Serine acetyltransferase, a bacterial enzyme of cysteine biosynthesis, poses a problem of mixed chemistry. The site considered here is made of loops in which proline rings and small residues lie close to carboxylates. A binder must cover the nonpolar patches without stripping water from charged groups that it cannot pair.

Target sequence: MVESITKPIVSATEADWSREKPSNWWEPSRQLLKSIRNYQKWQQQGGIFGYFLCRWNIIQYRFWSVVTATDIPLNCQIQGGLVLPHPNGIVIHPSASIGPNCMIFQQVTIVADVKIGGHVDIGAGAKIIRSVTIGDHALIGANAVVICDVPPGATAVGIPAKIIEKKTPKV

Starting nanobody: QVQLAESGGGLVQPGGSLRLSCSASGGIDSLSWVGWYRQAPGKQRELVASIWLDSDGKTNYADSVKGRFTISRDNVEKRVYLEMNNLKPEDTAVYYCNAYRGRDSYWGQGTQVTVSS

Backbone model:
């Protein structure tokens, strides 16, 4: 009998910062996020060292943005624990808010005033092209075009995206 | 596990009003989102109205019911209501309450709404 392995549920409210920590220098998506996080940290702190550290992180950010081919702005509103398995082609508007522990694949577009909860996985090529709310634990299918709110825990797929029902009442 | 119960359906004349109610075993405080779906004979189930039960309270409506239907929550009675005004024969359907708690989705048994002269 194979012993059951219980894995912890990914939190929608508590960022797991270890998900963003690079283990070596050449982890471009994590280095990009590190530069954004450090820029935001030093911008808040100010002072002469804060000024220089902000400028250093802008240089790092520009380098890693080119390497990753990613457009995530320095002033983004993204909580911790973000995972970008393949960052290329991701575009996120600075007014979008993204909760903790999300995963975003390549070629995803997120427009202005999108509100994304925690532990949301966004499949490659998805387009979130209206100011919508995507609930905690939602799954966005690859190449989905999201123009309506997605309930928490729901899966949205297709063009335009529709909610896949998990349980259907039976008579 | 959460069990949902709908009430308030019935037969009404065109132009009439009904109020559907959705209750949950253990109350609605653990739910993050409630939606009302309807399914007319021979048609696909469609989302009619929804409400976020978190702090922002955002509501959404299908274009076909906007201005006529209102979804709301009652924190005292721990229920979600769908107020249906100016009902039309096209609104005839079985109405289902759907709710989410985390990743888990729950459905009620449905309540029949019939709009007929």

Every structure here is a model, and every gain or loss in binding is computed rather than measured. Numbering runs sequentially along each chain and follows no antibody scheme.

At the outset, the binder's Ser32, Trp33, Trp52 and Tyr100 gather around the target's Pro152. Its Lys58, Asn60 and Trp52 make polar contacts with the target's Asp149, while framework residues Arg45 and Trp107 meet the target's Glu165. Each round changes the best design so far, called the reference.

## Round 1: S32K, R103A and D104S

The predicted consequence of S32K, R103A and D104S is strengthened binding. In CDR1, Lys32 trades serine's contact with the target's Pro152 for a salt bridge to Asp136. In CDR3, Ala103 still rests on the target's His137 but gives up arginine's contact with Gly153 and backbone hydrogen bond to Lys166. Position 104 has no lasting partner before or after, and the binder's Lys58 loses a hydrogen bond to Thr133. The new ion pair may help, but no change can be credited alone. All three enter the reference.

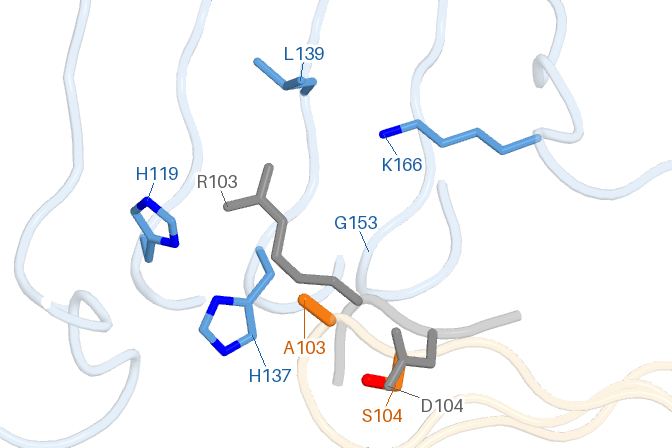
R103A and D104S near the target's His137, Gly153 and Lys166, with old side chains gray, new ones orange and target residues blue. Throughout, dashed lines are the polar contacts of just the one model drawn; the text goes by what most predictions agree on, which may be fewer bonds.

## Round 2: K32V

Predicted binding after K32V is far worse than that of the reference, and the variant cannot be placed on the target with confidence. Valine cannot pair with the target's Asp136. Neither could the starting serine, so valine's branched, nonpolar shape may also suit this position poorly.

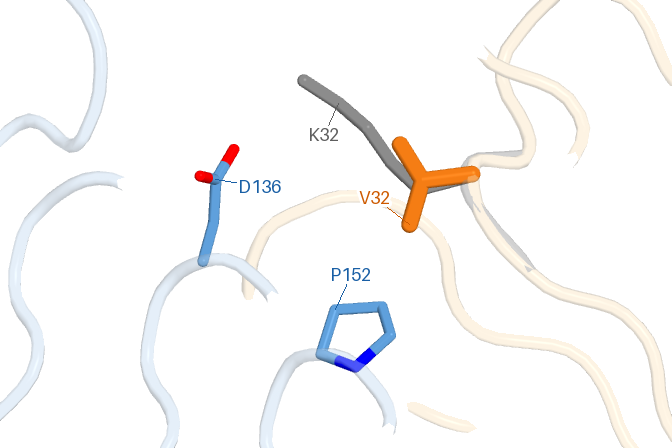
K32V laid onto the reference pose, with the target's Asp136 and Pro152.

## Round 3: K58R

The K58R variant is predicted to engage the target far less strongly than the reference, with no dependable pose. Lys58, in CDR2, forms a salt bridge with the target's Asp149. Arginine keeps the charge, which suggests that geometry matters too: its broad, flat guanidinium may not fit where lysine's compact ammonium does.

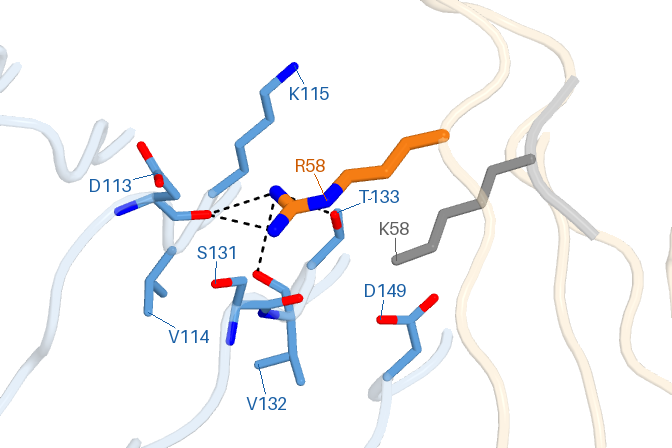
K58R with the target's Thr133, Asp149 and nearby residues.

## Round 4: K58A and G102L

For K58A with G102L, the computed call is binding sharply down. No convincing complex emerges. Alanine removes the charge paired with the target's Asp149, while leucine adds bulk where CDR3's glycine only grazes His137, Pro152 and Gly153. Either could be responsible.

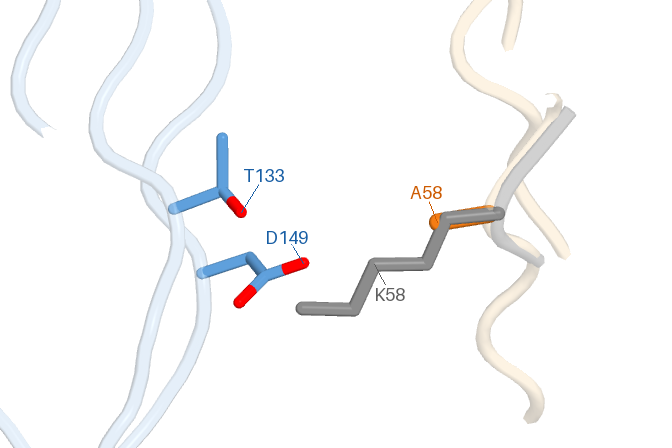
K58A laid onto the reference pose, with the target's Thr133 and Asp149.

## Round 5: K32N, Y100M and S105D

The expected consequence of K32N, Y100M and S105D is greatly weakened binding, with the pose left uncertain. Asparagine cannot form Lys32's salt bridge to the target's Asp136, and flexible methionine replaces a CDR3 ring lying on Pro151, Pro152 and Gly153. Asp105 adds negative charge at a position that had no regular partner. Their effects cannot be separated.

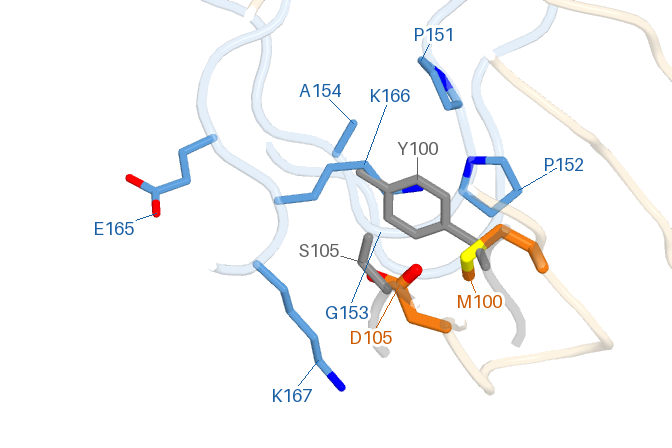
Y100M and S105D with the target's Pro151 to Ala154 and Glu165 to Lys167.

## Round 6: K58R, Y100W and G102K

After K58R, Y100W and G102K, modelled binding is far worse than the reference's, and no reliable placement is found. Tryptophan enlarges the ring against the target's prolines, and lysine puts a long side chain near His137. Since K58R was very damaging alone, this round says little about its companions.

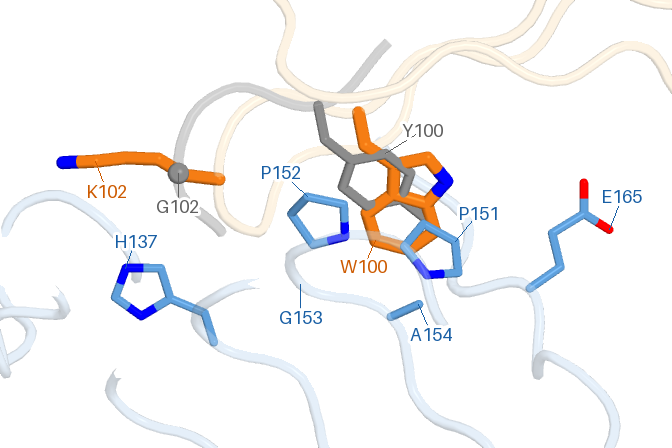
Y100W and G102K with the target's His137, Pro151 to Ala154 and Glu165.

## Round 7: W33I

The W33I variant is expected to engage the target much less strongly than the reference. Its pose is unresolved. Trp33, in CDR1, lies against the target's Pro151 and Pro152, and proline rings associate well with aromatic faces. Isoleucine is nonpolar too, but probably lacks the breadth to cover them.

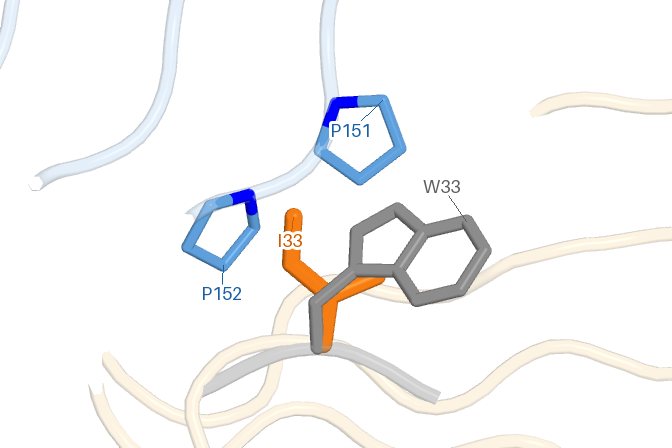
W33I laid onto the reference pose, with the target's Pro151 and Pro152.

## Round 8: K58Q, Y100S and S105D

The prediction for K58Q, Y100S and S105D is binding steeply down, without a trustworthy pose. Glutamine can donate hydrogen bonds but offers the target's Asp149 no countercharge, and serine is too short to cover the prolines as tyrosine does. Asp105 also makes the binder more negative beside a site bearing carboxylates. Any of these may contribute.

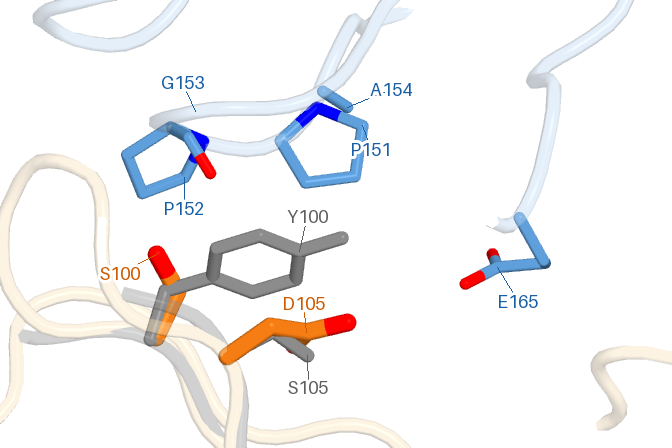
Y100S and S105D laid onto the reference pose, with the target's Pro151 to Ala154 and Glu165.

## Round 9: Y100K

The computed consequence of Y100K is strengthened binding. Tyrosine lay on the target's Pro151, Pro152 and Gly153. Lysine keeps contact with Pro152, hydrogen-bonds to its backbone and forms a salt bridge with Glu165. It apparently suits this boundary between nonpolar and acidic surface because it has both a hydrocarbon stem and a charged tip.

Elsewhere, the binder's Asn60 settles against Asp149 and its Trp107 against Pro169, while Trp52 loses touch with Val150 and Pro151. The bridge from Lys32 to the target's Asp136 also disappears, so it seems dispensable in this setting. Y100K is carried forward.

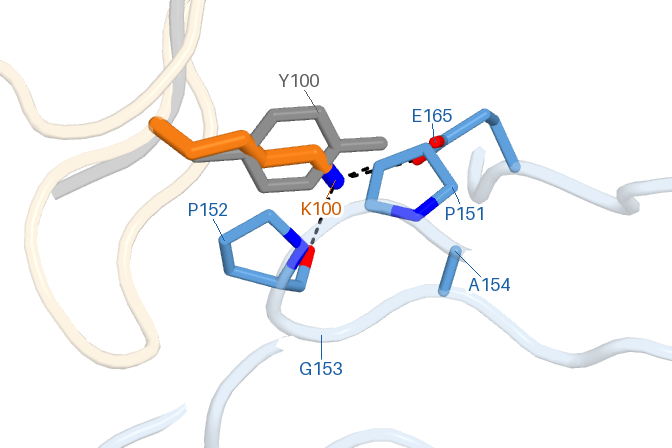
Y100K with the target's Pro151 to Ala154 and Glu165.

## Round 10: K32S and K100R

Predicted binding after K32S and K100R is better than that of the reference. Arg100 keeps lysine's bonds to the target's Glu165 and Pro152 backbone, and lies against Pro151 as well as Pro152. Ser32 replaces a now unpaired lysine and just brushes Pro152, while the binder's Trp52 regains Val150. Arginine's flat head plausibly restores some of the cover that tyrosine gave, although neither change is tested alone. Both are kept.

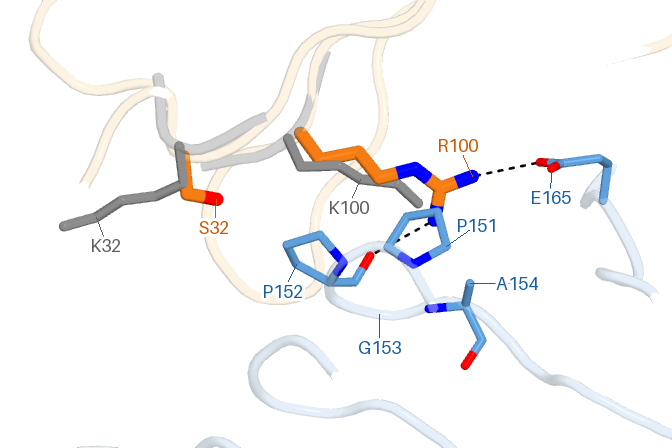
K100R and K32S with the target's Pro151 to Ala154 and Glu165.

## Round 11: D56E, G102R and A103R

The variant with D56E, G102R and A103R is predicted to engage the target less strongly than the reference. Glu56, in CDR2, comes within marginal reach of the target's Lys115, and Arg102 skims the same residues as glycine did. Arg103 stays on His137 and adds a hydrogen bond to His119. These contacts do not explain the decline.

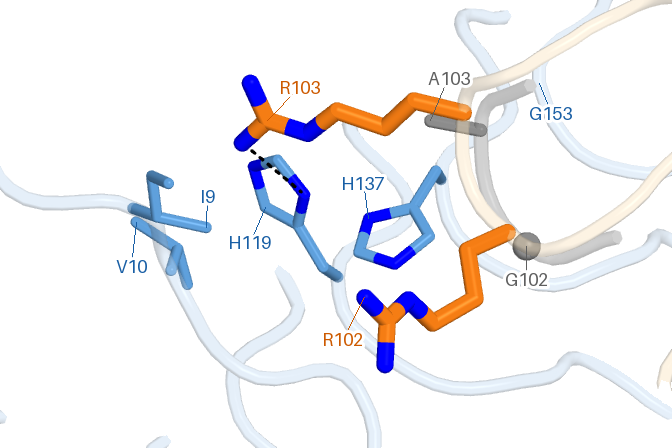
A103R and G102R with the target's His119, His137, Gly153 and nearby residues.

## Round 12: K58V and S104Y

The computed call for K58V with S104Y is binding far down, and no firm pose results. Valine has neither the reach nor the charge with which Lys58 lies along the target's Asp149 and pairs with it. That loss is a likely cause, though tyrosine's bulk at the previously unengaged position 104 may contribute.

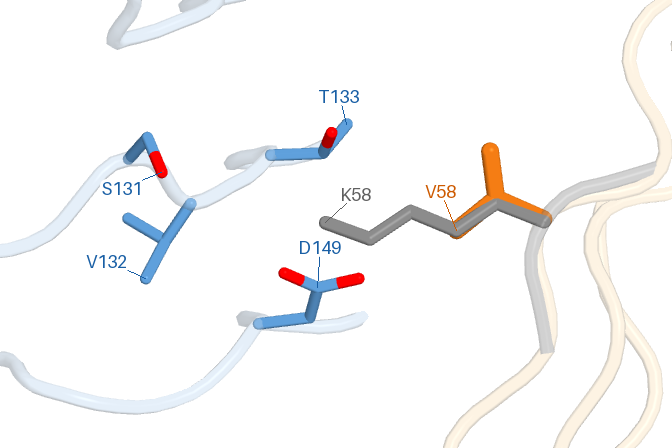
K58V laid onto the reference pose, with the target's Ser131 to Thr133 and Asp149.

## Round 13: R100G and S104Y

The modelled consequence of R100G with S104Y is severely weakened binding, with no well-defined complex. Glycine removes the side chain that spans the target's prolines and Glu165, and may loosen CDR3. Again, the part played by Tyr104 is unknown.

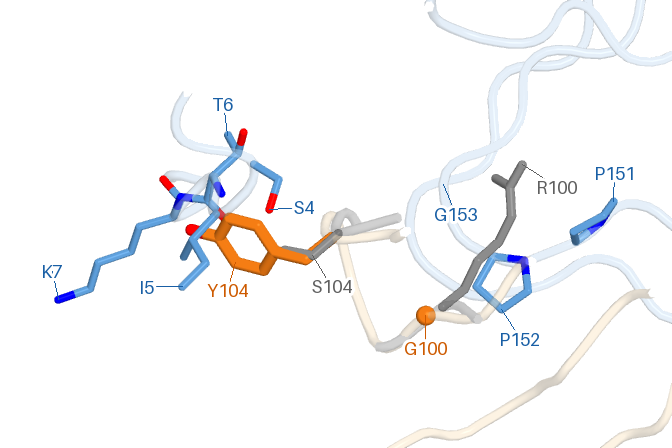
R100G and S104Y laid onto the reference pose, with the target's Ser4 to Lys7 and Pro151 to Gly153.

## Round 14: K58L and R100I

Expected binding after K58L and R100I is much worse than the reference's, and the placement is unreliable. Both changes replace a cation with hydrocarbon, removing the salt bridges to the target's Asp149 and Glu165. Covering those carboxylates without pairing them would presumably be costly.

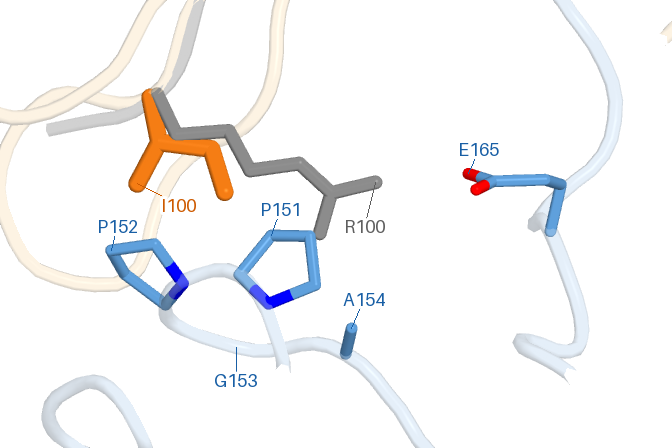
R100I laid onto the reference pose, with the target's Pro151 to Ala154 and Glu165.

## Round 15: W52V

The W52V variant is computed to engage the target far less strongly than the reference and finds no settled pose. Trp52, in CDR2, covers the target's Thr133, Gly135, Val150 and Pro152 and hydrogen-bonds to Asp149. Valine lacks both the large face and the ring NH, so it probably fails in both roles.

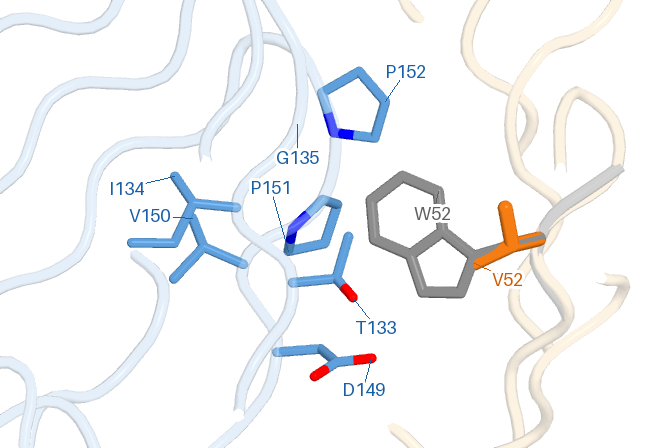
W52V laid onto the reference pose, with the target's Thr133 to Gly135 and Asp149 to Pro152.

## Round 16: L31F, R100Y and S104D

For L31F, R100Y and S104D, the predicted call is binding sharply down. Tyr100 covers the target's Pro151 through Ala154 but loses arginine's bonds to Glu165 and the Pro152 backbone. Positions 31 and 104 make no lasting contact before or after. The binder's Arg45 now pairs with Glu165, and Ala103 gains a backbone hydrogen bond to Lys166, apparently without compensating. The result agrees with round 9 in favoring a cation at 100, though the other changes may share the blame.

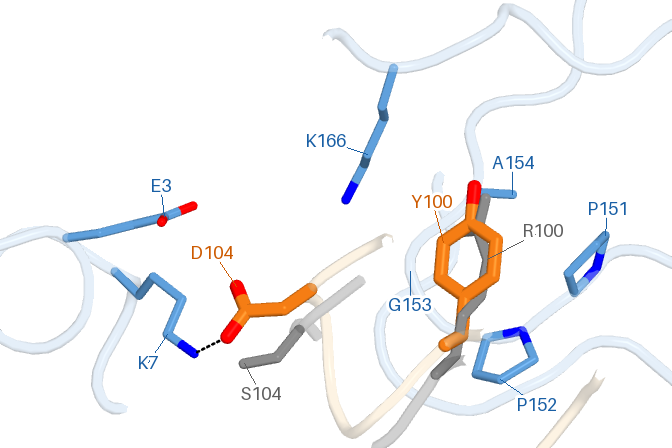
R100Y and S104D with the target's Pro151 to Ala154, Lys166 and nearby residues.

## Round 17: W33Q

The predicted consequence of W33Q is greatly weakened binding, with no credible pose. Glutamine offers a small polar amide where the indole covered the target's Pro151 and Pro152. Since nonpolar isoleucine also fared badly, the broad aromatic face is probably what matters.

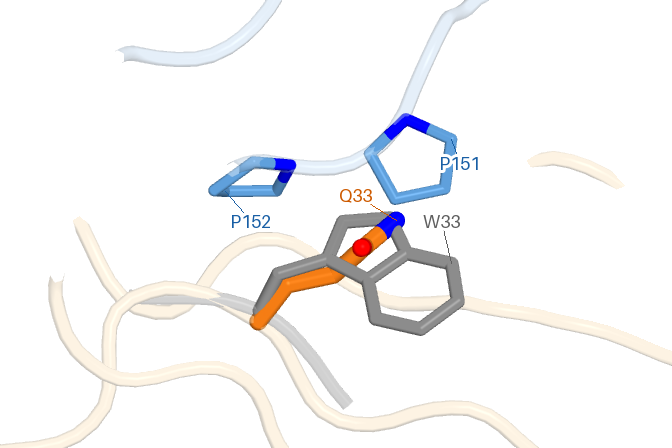
W33Q laid onto the reference pose, with the target's Pro151 and Pro152.

## What the target wants

The best design comes from round 10 and differs from the start by Y100R, R103A and D104S. Its interface is modelled with confidence, and its predicted binding is far better than the starting nanobody's.

Final sequence: QVQLAESGGGLVQPGGSLRLSCSASGGIDSLSWVGWYRQAPGKQRELVASIWLDSDGKTNYADSVKGRFTISRDNVEKRVYLEMNNLKPEDTAVYYCNARRGASSYWGQGTQVTVSS

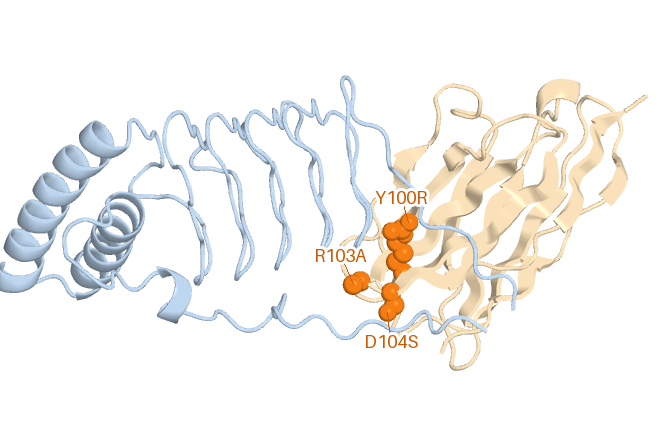
The final complex, with the target pale blue, the binder pale orange and side chains that differ from the start as orange spheres.

The predictions favor broad aromatic faces on the proline patch and well-fitted cations at the carboxylates beside it. The binder's Trp33 covers the target's Pro151 and Pro152, and its Trp52 links nonpolar surface to Asp149. Position 58 favors lysine, which pairs with Asp149 alongside a hydrogen bond from Asn60. Position 100 favors a long cation, arginine in the best design, that crosses the prolines and reaches Glu165. In support, the binder's Tyr37 hydrogen-bonds to Glu165, Trp107 rests on Thr168 and Ala103 on His137.

The predictions argue against shrinking either Trp33 or Trp52, placing valine at 32, or replacing Lys58, even with arginine. Uncharged replacements for Arg100 and bulkier residues at 102 to 104 also fare poorly, though only tested in combination. Positive charge appears most useful where its reach and shape match a particular carboxylate.